# Designing a minibinder for a GH32 C-terminal domain-containing protein

The target is a GH32 C-terminal domain-containing protein from Clostridium saccharobutylicum.

Target sequence: MEELKRFRKEKREMSFKLKDEEMTLDNFNETTYEIICDFDNFSGERIGLKLRTGKDEETVFYYDLEDKKLVLDRSKSGKLCTEEYGVVRKCAMDCKRLKLQIFVDTSSIEIFVNDGEEVFTSRIFTKRDSNGISFFANGSTNLKANIWNI

Starting binder: GEEEVYLWVSLLYSRETGKPVLKVEEIPAEYADYFVPPPSNKLSLEEVKEYLKKFGDAGEEVLRALRERRARLVSSRPLRGGQVFFQFLVRRR

Predicted structure:
């Protein structure tokens, strides 16, 4: 019985293709979790995800295919402590496959890109009931994702 | 001071390849509470100090800052695939 208790972590798996669309996870309201997702065969303008979504709130992470930049956009991540520093953070990335490992809790997001080639970490001040997740493409991508409660 | 900043030091080490990755970001002290997550530490400080030796001069600087009580371990966690991740908030002298 001890071994069965060890395997009772909730896991959600999904695999799909996005084409100029956004897919929002149904019935997701967890506050502390890990995501591993893989985007490949992508084209167009942007691919990414939105975390901690709710009324007028979202934290957005995306790959801008045209500019070849990763972008973490906190402009709607709840209370803005400053408009002058750190609201949108960017770094260069030129890749044909994007693997993200993401840890989310009530006050923070940590994003590890392509096994650590880049790292984004930030505090967020989002309302407690803004817990939605969506994946999007302005263009096209294949997507595989796994989510675990932690 | 008006120009007081913290260094937000992110370190990633692969146990499989031995490759260290270092990222440093300056954070104005007045904004640190808005960017630095609450501590989330899965490794002991002693374990983290052993890993810091793998980062050369940068690791030695963090070790010195810890001895001088100018550094705080913010995050330490194992990652899938044999990597470990650490973050420090370091005050300049």
């Amino acid at each position: 019985m001890e071994e069965l208790k060890r395997f009772r972590k909730e896991k959600r798996e999904m695999s799909f293709k996005l084409k100029d669309e956004e897919m929002t996870l149904d019935n997701f309201n967890e506050t502390t979790y890990e995501i591993i997702c893989d985007f490949d065969n992508f084209s167009g303008e942007r691919i990414g995800l939105k975390l901690r979504t709710g009324k007028d709130e979202e934290t957005v992470f995306y790959y801008d295919l045209e500019d070849k930049k990763l972008v973490l956009d906190r402009s709607k991540s709840g209370k803005l402590c400053t408009e002058e520093y750190g609201v949108v953070r960017k770094c260069a990335m030129d890749c044909k496959r994007l693997k993200l490992q993401i840890f989310v809790d009530t006050s923070s997001i940590e994003i590890f890109v392509n096994d650590g080639e880049e790292v984004f970490t930030s505090r967020i001040f989002t309302k407690r009931d803004s817990n939605g997740i969506s994946f999007f493409a302005n263009g096209s991508t294949n997507l595989k994702a796994n989510i675990w409660n932690i | 001071g008006e120009e007081e900043v913290y260094l937000w030091v992110s370190l990633l080490y692969s146990r499989e390849t031995g490759k260290p990755v270092l990222k440093v970001e300056e954070i104005p002290a007045e904004y640190a509470d808005y960017f630095v997550p609450p501590p989330s530490n899965k490794l002991s400080l002693e374990e983290v100090k052993e890993y810091l030796k793998k980062f050369g001069d940068a690791g030695e600087e963090v070790l010195r800052a810890l001895r001088e009580r100018r550094a705080r371990l913010v995050s330490s966690r194992p990652l899938r695939g044999g990597q470990v991740f650490f973050q420090f908030l370091v005050r300049r002298r």

All structures and outcomes here are predictions, with no laboratory measurements behind them.

Trial 1. The starting binder, our first reference, receives two substitutions: L to I at position 12 and V to T at position 36. L12, in the first strand, rests against target G116, while loop residue V36 grazes target R123. The pair is expected to enhance affinity and becomes the reference. I12 reaches target F112 as well as G116, and binder I27 picks up target Y85, although binder W8 leaves target T121. T36 stays peripheral, so the added hydrophobic packing is the likelier explanation.

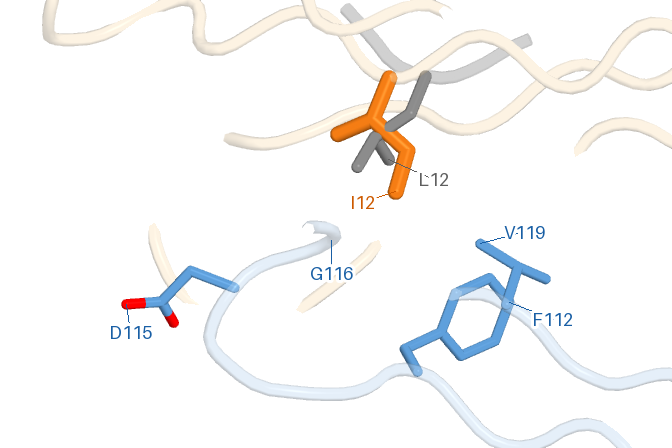
L to I at position 12 near target F112 and G116, with the old side chain gray, the new one orange and target residues blue. Here and below, any dashes link polar atoms that lie close in one sampled model; a bond that most other predictions lack is treated as absent in the text.

Trial 2. The substitutions are D to E at position 33, Y to H at 34, T to S at 36 and F to W at 85. D33 and T36 only brush target R123. Y34, in the binder's helix, lies against target C81 and T82, and F85, in the fourth strand, covers target F112 and V119. The modelled interface deteriorates, so the reference stays. H34 hydrogen-bonds to the backbone of C81 but loses T82, and W85 trades V119 for target E110. Both swaps may give up useful nonpolar contact.

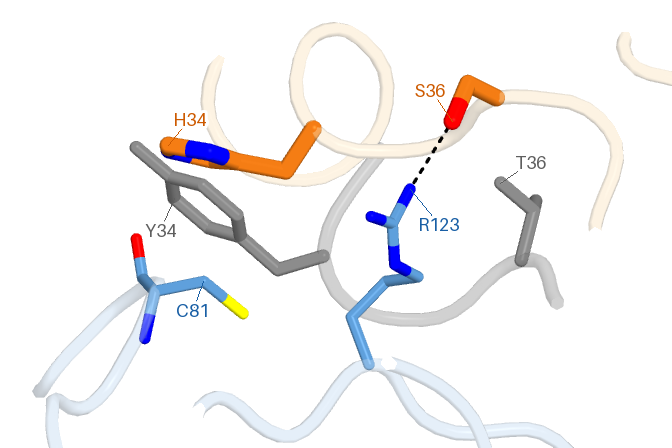
Y to H at 34 and T to S at 36 near target C81 and R123, with the old binder overlaid on the new pose.

Trial 3. E becomes D at position 26, and D becomes E at 33. The old residues sit at the fringe, skimming target Y85 and R123 respectively. Binding is predicted to weaken, and neither substitution is kept. The new side chains make the same marginal contacts, which leaves the loss unexplained.

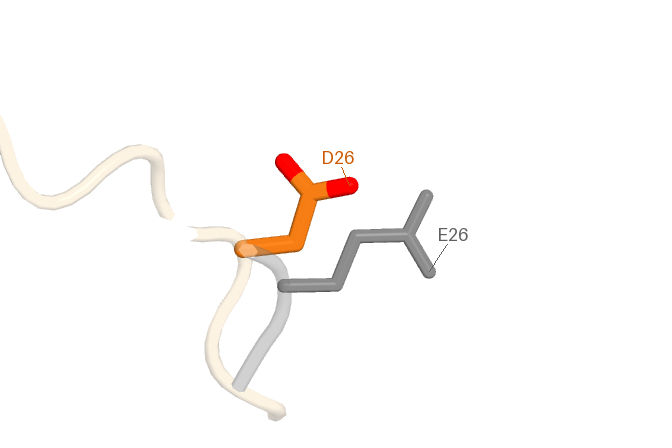
E to D at position 26, with no target residue close enough to be drawn.

Trial 4. This trial changes V to Q at position 21, F to M at 35, R to Q at 80 and Q to M at 83. V21 scarcely reaches target G116, while F35 spreads over a patch including target Y85, G86 and R89. R80 pairs with target E34 but lies near the similarly charged target R8, and Q83 hydrogen-bonds to the backbone of target D115. The modelled interface improves, making this the reference.

Q21 now bonds to that D115 backbone, with M83 packing against D115. M35 keeps a smaller patch, and Q80 makes a backbone hydrogen bond to target Q101. Binder R15 also pairs with target E3, and binder W8 and Y34 gain packing. Relief of repulsion near R8 may help, but no substitution can be credited alone.

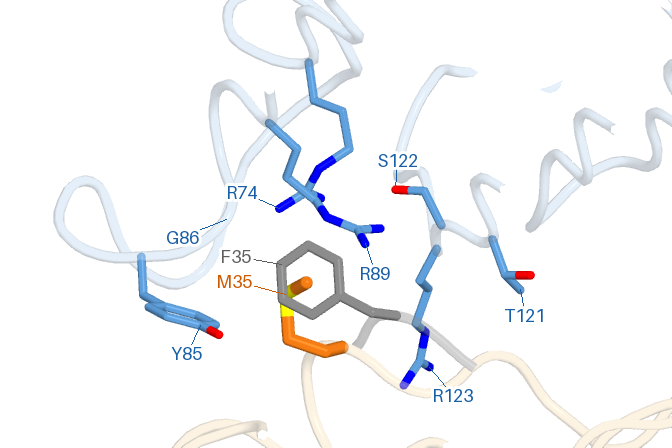
F to M at position 35 among target Y85, G86, R89 and neighboring residues.

Trial 5. L changes to N at position 79, and F to M at 85. L79, in the third strand, nestles against target Q101, F103 and F112, while F85 meets F112 and V119. This is expected to reduce affinity sharply, and the reference stands. No reliable pose emerges. A polar amide and the loss of a ring probably suit this hydrophobic stretch of sheet poorly.

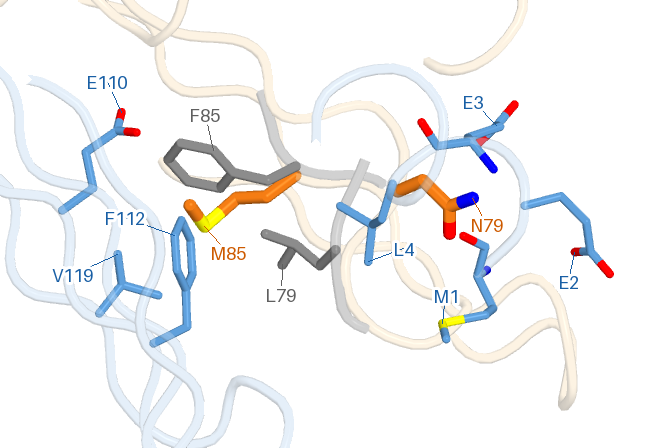
L to N at 79 and F to M at 85, overlaid on the reference pose near target L4, F112 and V119.

Trial 6. The substitutions are P to F at position 78 and Q to V at 80. P78 sits against target E3, L4 and F7, at the N-terminal helix, and Q80 touches target I36 and Q101. Predicted binding weakens greatly, so both are dropped. The model cannot place the binder with confidence. A large ring may not fit the proline's niche, and valine lacks glutamine's polar reach.

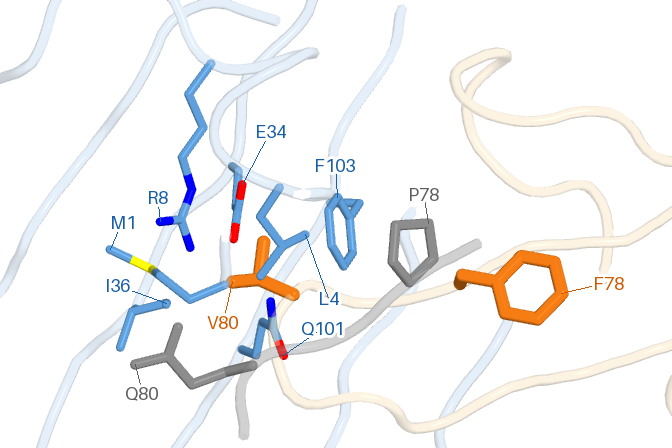
P to F at 78 and Q to V at 80, overlaid on the reference pose near target L4, I36 and Q101.

Trial 7. R becomes K at position 15, and M becomes H at 35. R15, in a loop, forms a salt bridge with target E3, and M35 lies on target Y85, G86 and R89. The modelled interface deteriorates badly, and the reference is unchanged. The binder shifts: K15 finds no lasting partner, H35 only skirts the region around target S108, and binder Q21 loses its backbone partner. Lysine's retained charge seems insufficient here, though the polar histidine could equally drive the shift.

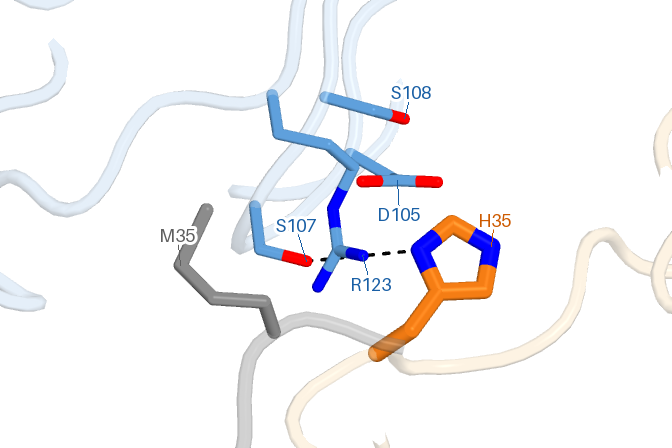
M to H at position 35 near target D105, S107, S108 and R123, with the old binder overlaid on the new pose.

Trial 8. In the second strand, E changes to P at position 25 and E to N at 26. E25 pairs with target R89, and the backbone of E26 hydrogen-bonds to target Y85. A large drop in affinity is expected, and the pair is set aside. No dependable pose is found. Proline lacks a backbone NH and may distort the strand that presents residue 26.

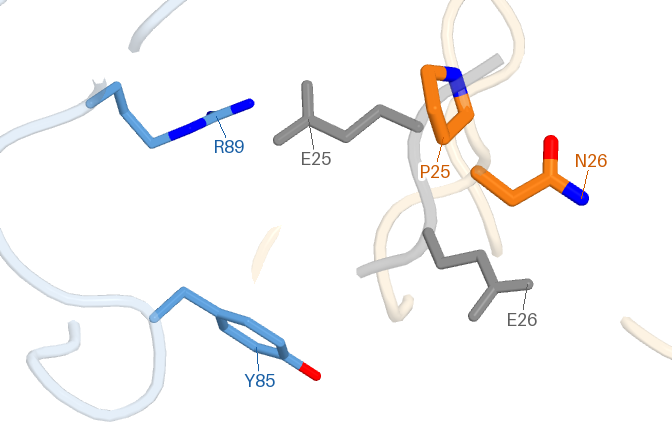
E to P at 25 and E to N at 26 beside target Y85 and R89.

Trial 9. The substitutions are Q to H at position 21, K to R at 23, P to F at 28 and Y to F at 34. Q21 and K23 hydrogen-bond to the backbone at target D115 and E117, and K23 also pairs with target E118. P28 rests on target Y85, while Y34 contacts target L80, C81, T82 and F125. The set is predicted to weaken binding severely and is discarded. With the pose uncertain and several sites altered, the cause cannot be assigned.

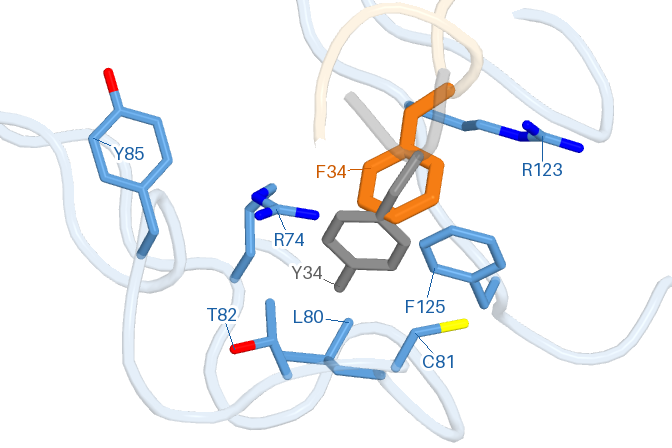
Y to F at position 34, overlaid on the reference pose near target L80, C81, T82 and F125.

Trial 10. P becomes Q at position 78, and L becomes E at 79. P78 contacts the target's N-terminal helix, and L79 lies against target Q101, F103 and F112. Expected affinity falls steeply, so the reference remains. There is no trustworthy pose. Burying a carboxylate against two phenylalanines is probably costly, and glutamine gives up proline's rigidity.

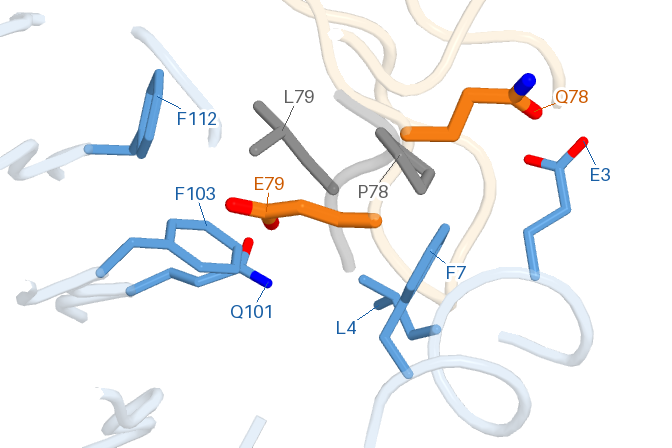
P to Q at 78 and L to E at 79, overlaid on the reference pose near target L4, F7, F103 and F112.

Trial 11. T changes to E at position 36, and Q to T at 87. T36 lightly touches target R123, whereas Q87, in the fourth strand, packs and hydrogen-bonds with target T121. The modelled interface deteriorates greatly, and neither is retained. The binder's placement becomes uncertain. Threonine may be too short to reach T121, though the new charge at 36 could also matter.

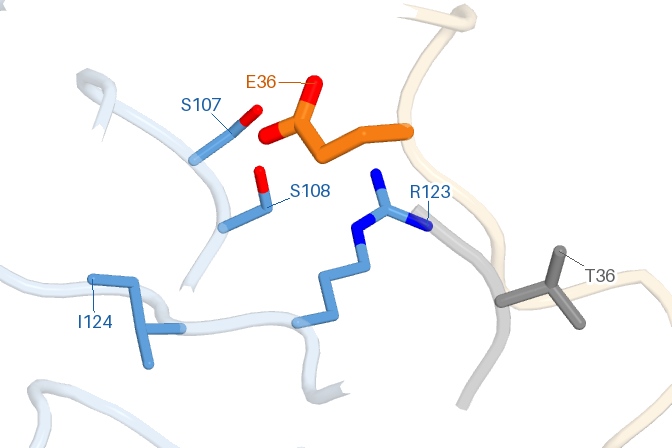
T to E at position 36, overlaid on the reference pose near target S107, S108 and R123.

Trial 12. This trial changes I to L at position 12, R to K at 15, M to F at 35 and P to H at 37. On the target, I12 touches F112, R15 pairs with E3, M35 covers the Y85 patch and P37 meets S108. Binding is predicted to be much weaker, leaving the reference in place. In a shifted pose, L12 touches target G116, F35 moves to target R123, and K15 and H37 have no stable partners. Since L12 and F35 were present in the starting binder, K15 and H37 look more suspect.

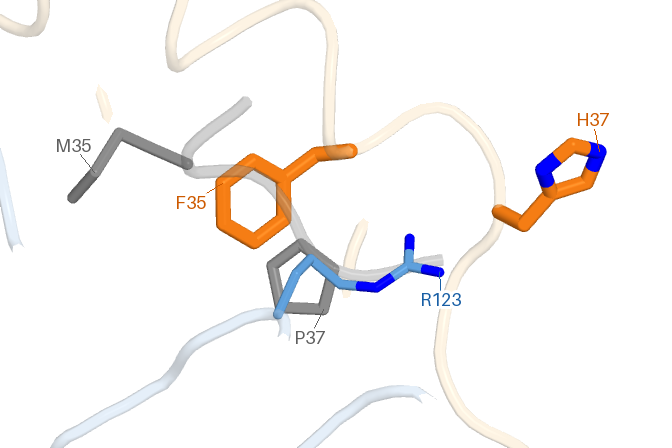
M to F at 35 and P to H at 37 near target R123, with the old binder overlaid on the new pose.

Trial 13. Two aromatics are replaced: W to N at position 8 and Y to N at 34. W8 leans on target T121, and Y34 spans target L80, C81, T82 and F125. This is expected to reduce affinity substantially, and the variant is dropped. N8 hardly reaches T121. N34 keeps C81 and makes a backbone hydrogen bond to target R123, while binder Y31 and M35 lose packing. Small amides apparently cannot fill the space the rings occupied.

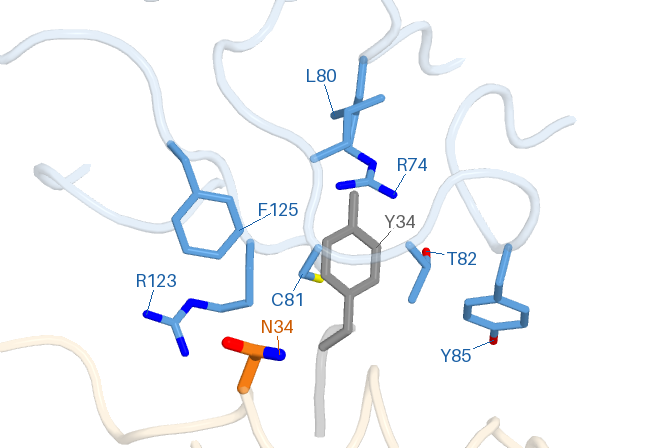
Y to N at position 34 among target L80, C81, T82, R123 and F125.

Trial 14. The substitutions are R to A at position 15, P to A at 38, F to V at 85 and Q to L at 87. R15 pairs with target E3, P38 touches target S107, F85 covers target F112 and V119, and Q87 bonds to target T121. Predicted binding weakens drastically, so the reference holds. No convincing pose results, plausibly because a salt bridge, aromatic packing and a hydrogen bond are removed together.

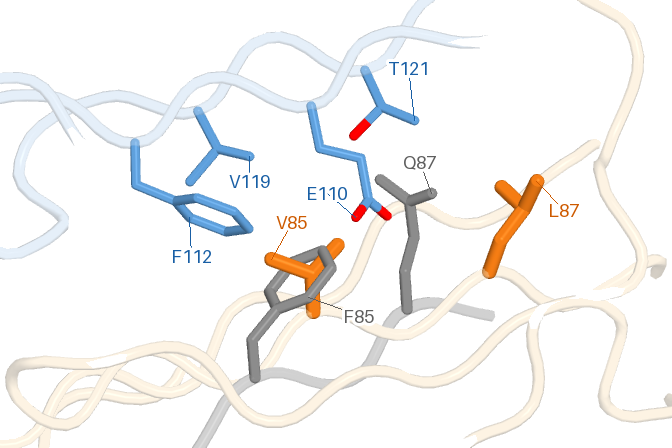
F to V at 85 and Q to L at 87, overlaid on the reference pose near target F112, V119 and T121.

Trial 15. Q becomes L at position 21, M becomes Y at 35, P becomes L at 78 and L becomes V at 79. Q21 bonds to the target's D115 backbone and M35 sits on its Y85 patch, while P78 and L79 meet its N-terminal helix and nearby phenylalanines. The modelled interface deteriorates markedly, and none is kept. The pose is unresolved. Leucine cannot supply Q21's side-chain hydrogen bond, and shape may matter as much as hydrophobicity at 78 and 79.

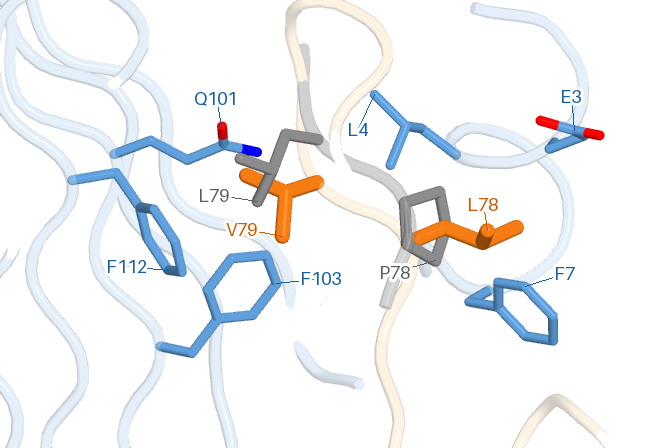
P to L at 78 and L to V at 79 near target L4, F7, F103 and F112.

Trial 16. E changes to R at position 25, and Y to F at 34. E25 forms a salt bridge with target R89, and Y34 lies against target L80, C81, T82 and F125. The pair is predicted to strengthen binding and becomes the reference. F34 keeps those contacts and adds target R74, while R25 packs against R89 despite their like charges. The ring may settle better without its hydroxyl, and arginines can stack, but the contributions cannot be separated. F34 by itself now seems an unlikely cause of the loss in trial 9.

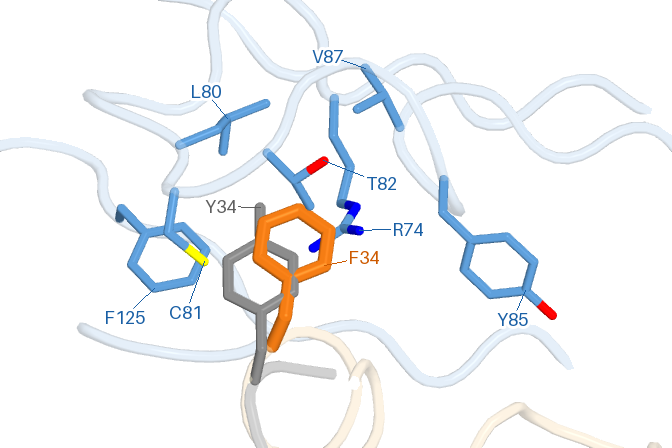
Y to F at position 34 among target R74, L80, C81, T82 and F125.

Trial 17. K becomes R at position 23, and P becomes M at 28. K23 engages target E118 and the backbone of E117, and P28 rests on target Y85. Affinity is expected to fall considerably, so both are dropped. R23 keeps the salt bridge but loses the backbone hydrogen bond. M28 still touches Y85, but binder Y31 loses target T82 and binder F34 trades target F125 for R123. Lysine's geometry or proline's rigidity may keep these neighbors seated, and both were also replaced in trial 9.

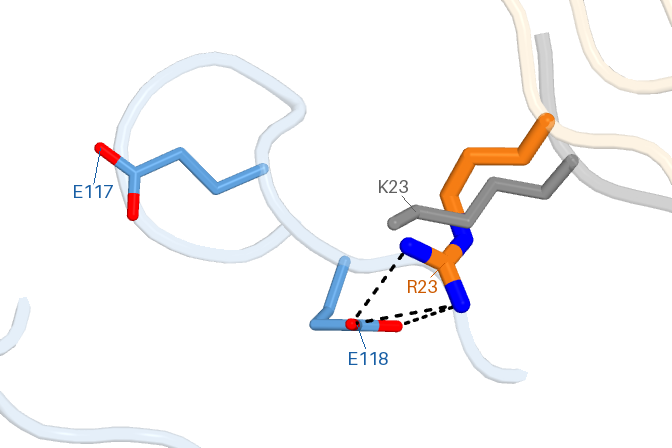
K to R at position 23 beside target E117 and E118.

The best design overall comes from trial 16 and carries the substitutions of trials 1, 4 and 16. Its interface is confidently modelled, and it is predicted to bind far more strongly than the starting binder.

Final binder: GEEEVYLWVSLIYSRETGKPQLKVREIPAEYADFMTPPPSNKLSLEEVKEYLKKFGDAGEEVLRALRERRARLVSSRPLQGGMVFFQFLVRRR

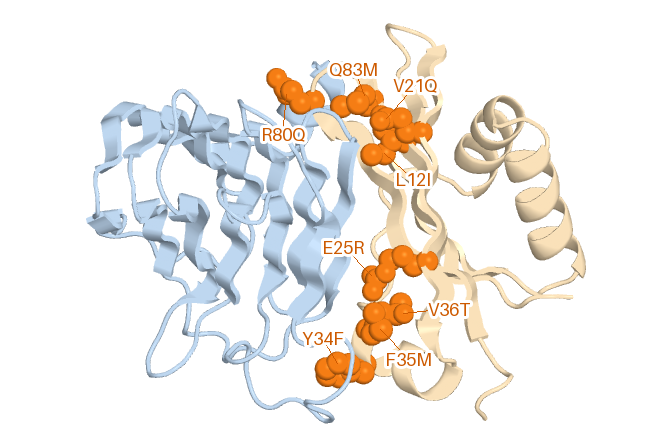
The final complex, with the target pale blue, the binder pale orange and side chains that differ from the start shown as orange spheres.

The predictions favor well-fitted hydrophobic side chains in two regions. Binder I12, L79 and F85 cover the target sheet around F103, F112 and V119, with P78 against the adjoining helix. Binder P28, Y31, F34 and M35 cover the target loop from L80 to Y85, where position 34 does best with a hydrophobic aromatic ring.

Around these, the models favor polar side chains with the right reach: R15 for target E3, Q21 for the D115 backbone, K23 for E117 and E118, and Q87 for T121, which binder W8 also touches. Neutral Q80 suits the spot beside target R8, while the salt bridge from position 25 appears dispensable.

The predictions argue against polar residues at 79, small polar ones at 8 and 34, proline at 25, and replacing the prolines at 28, 37, 38 and 78. Even swaps between lysine and arginine at 15 and 23 deserve caution. Every trial combines substitutions, so these preferences for individual positions remain inferences.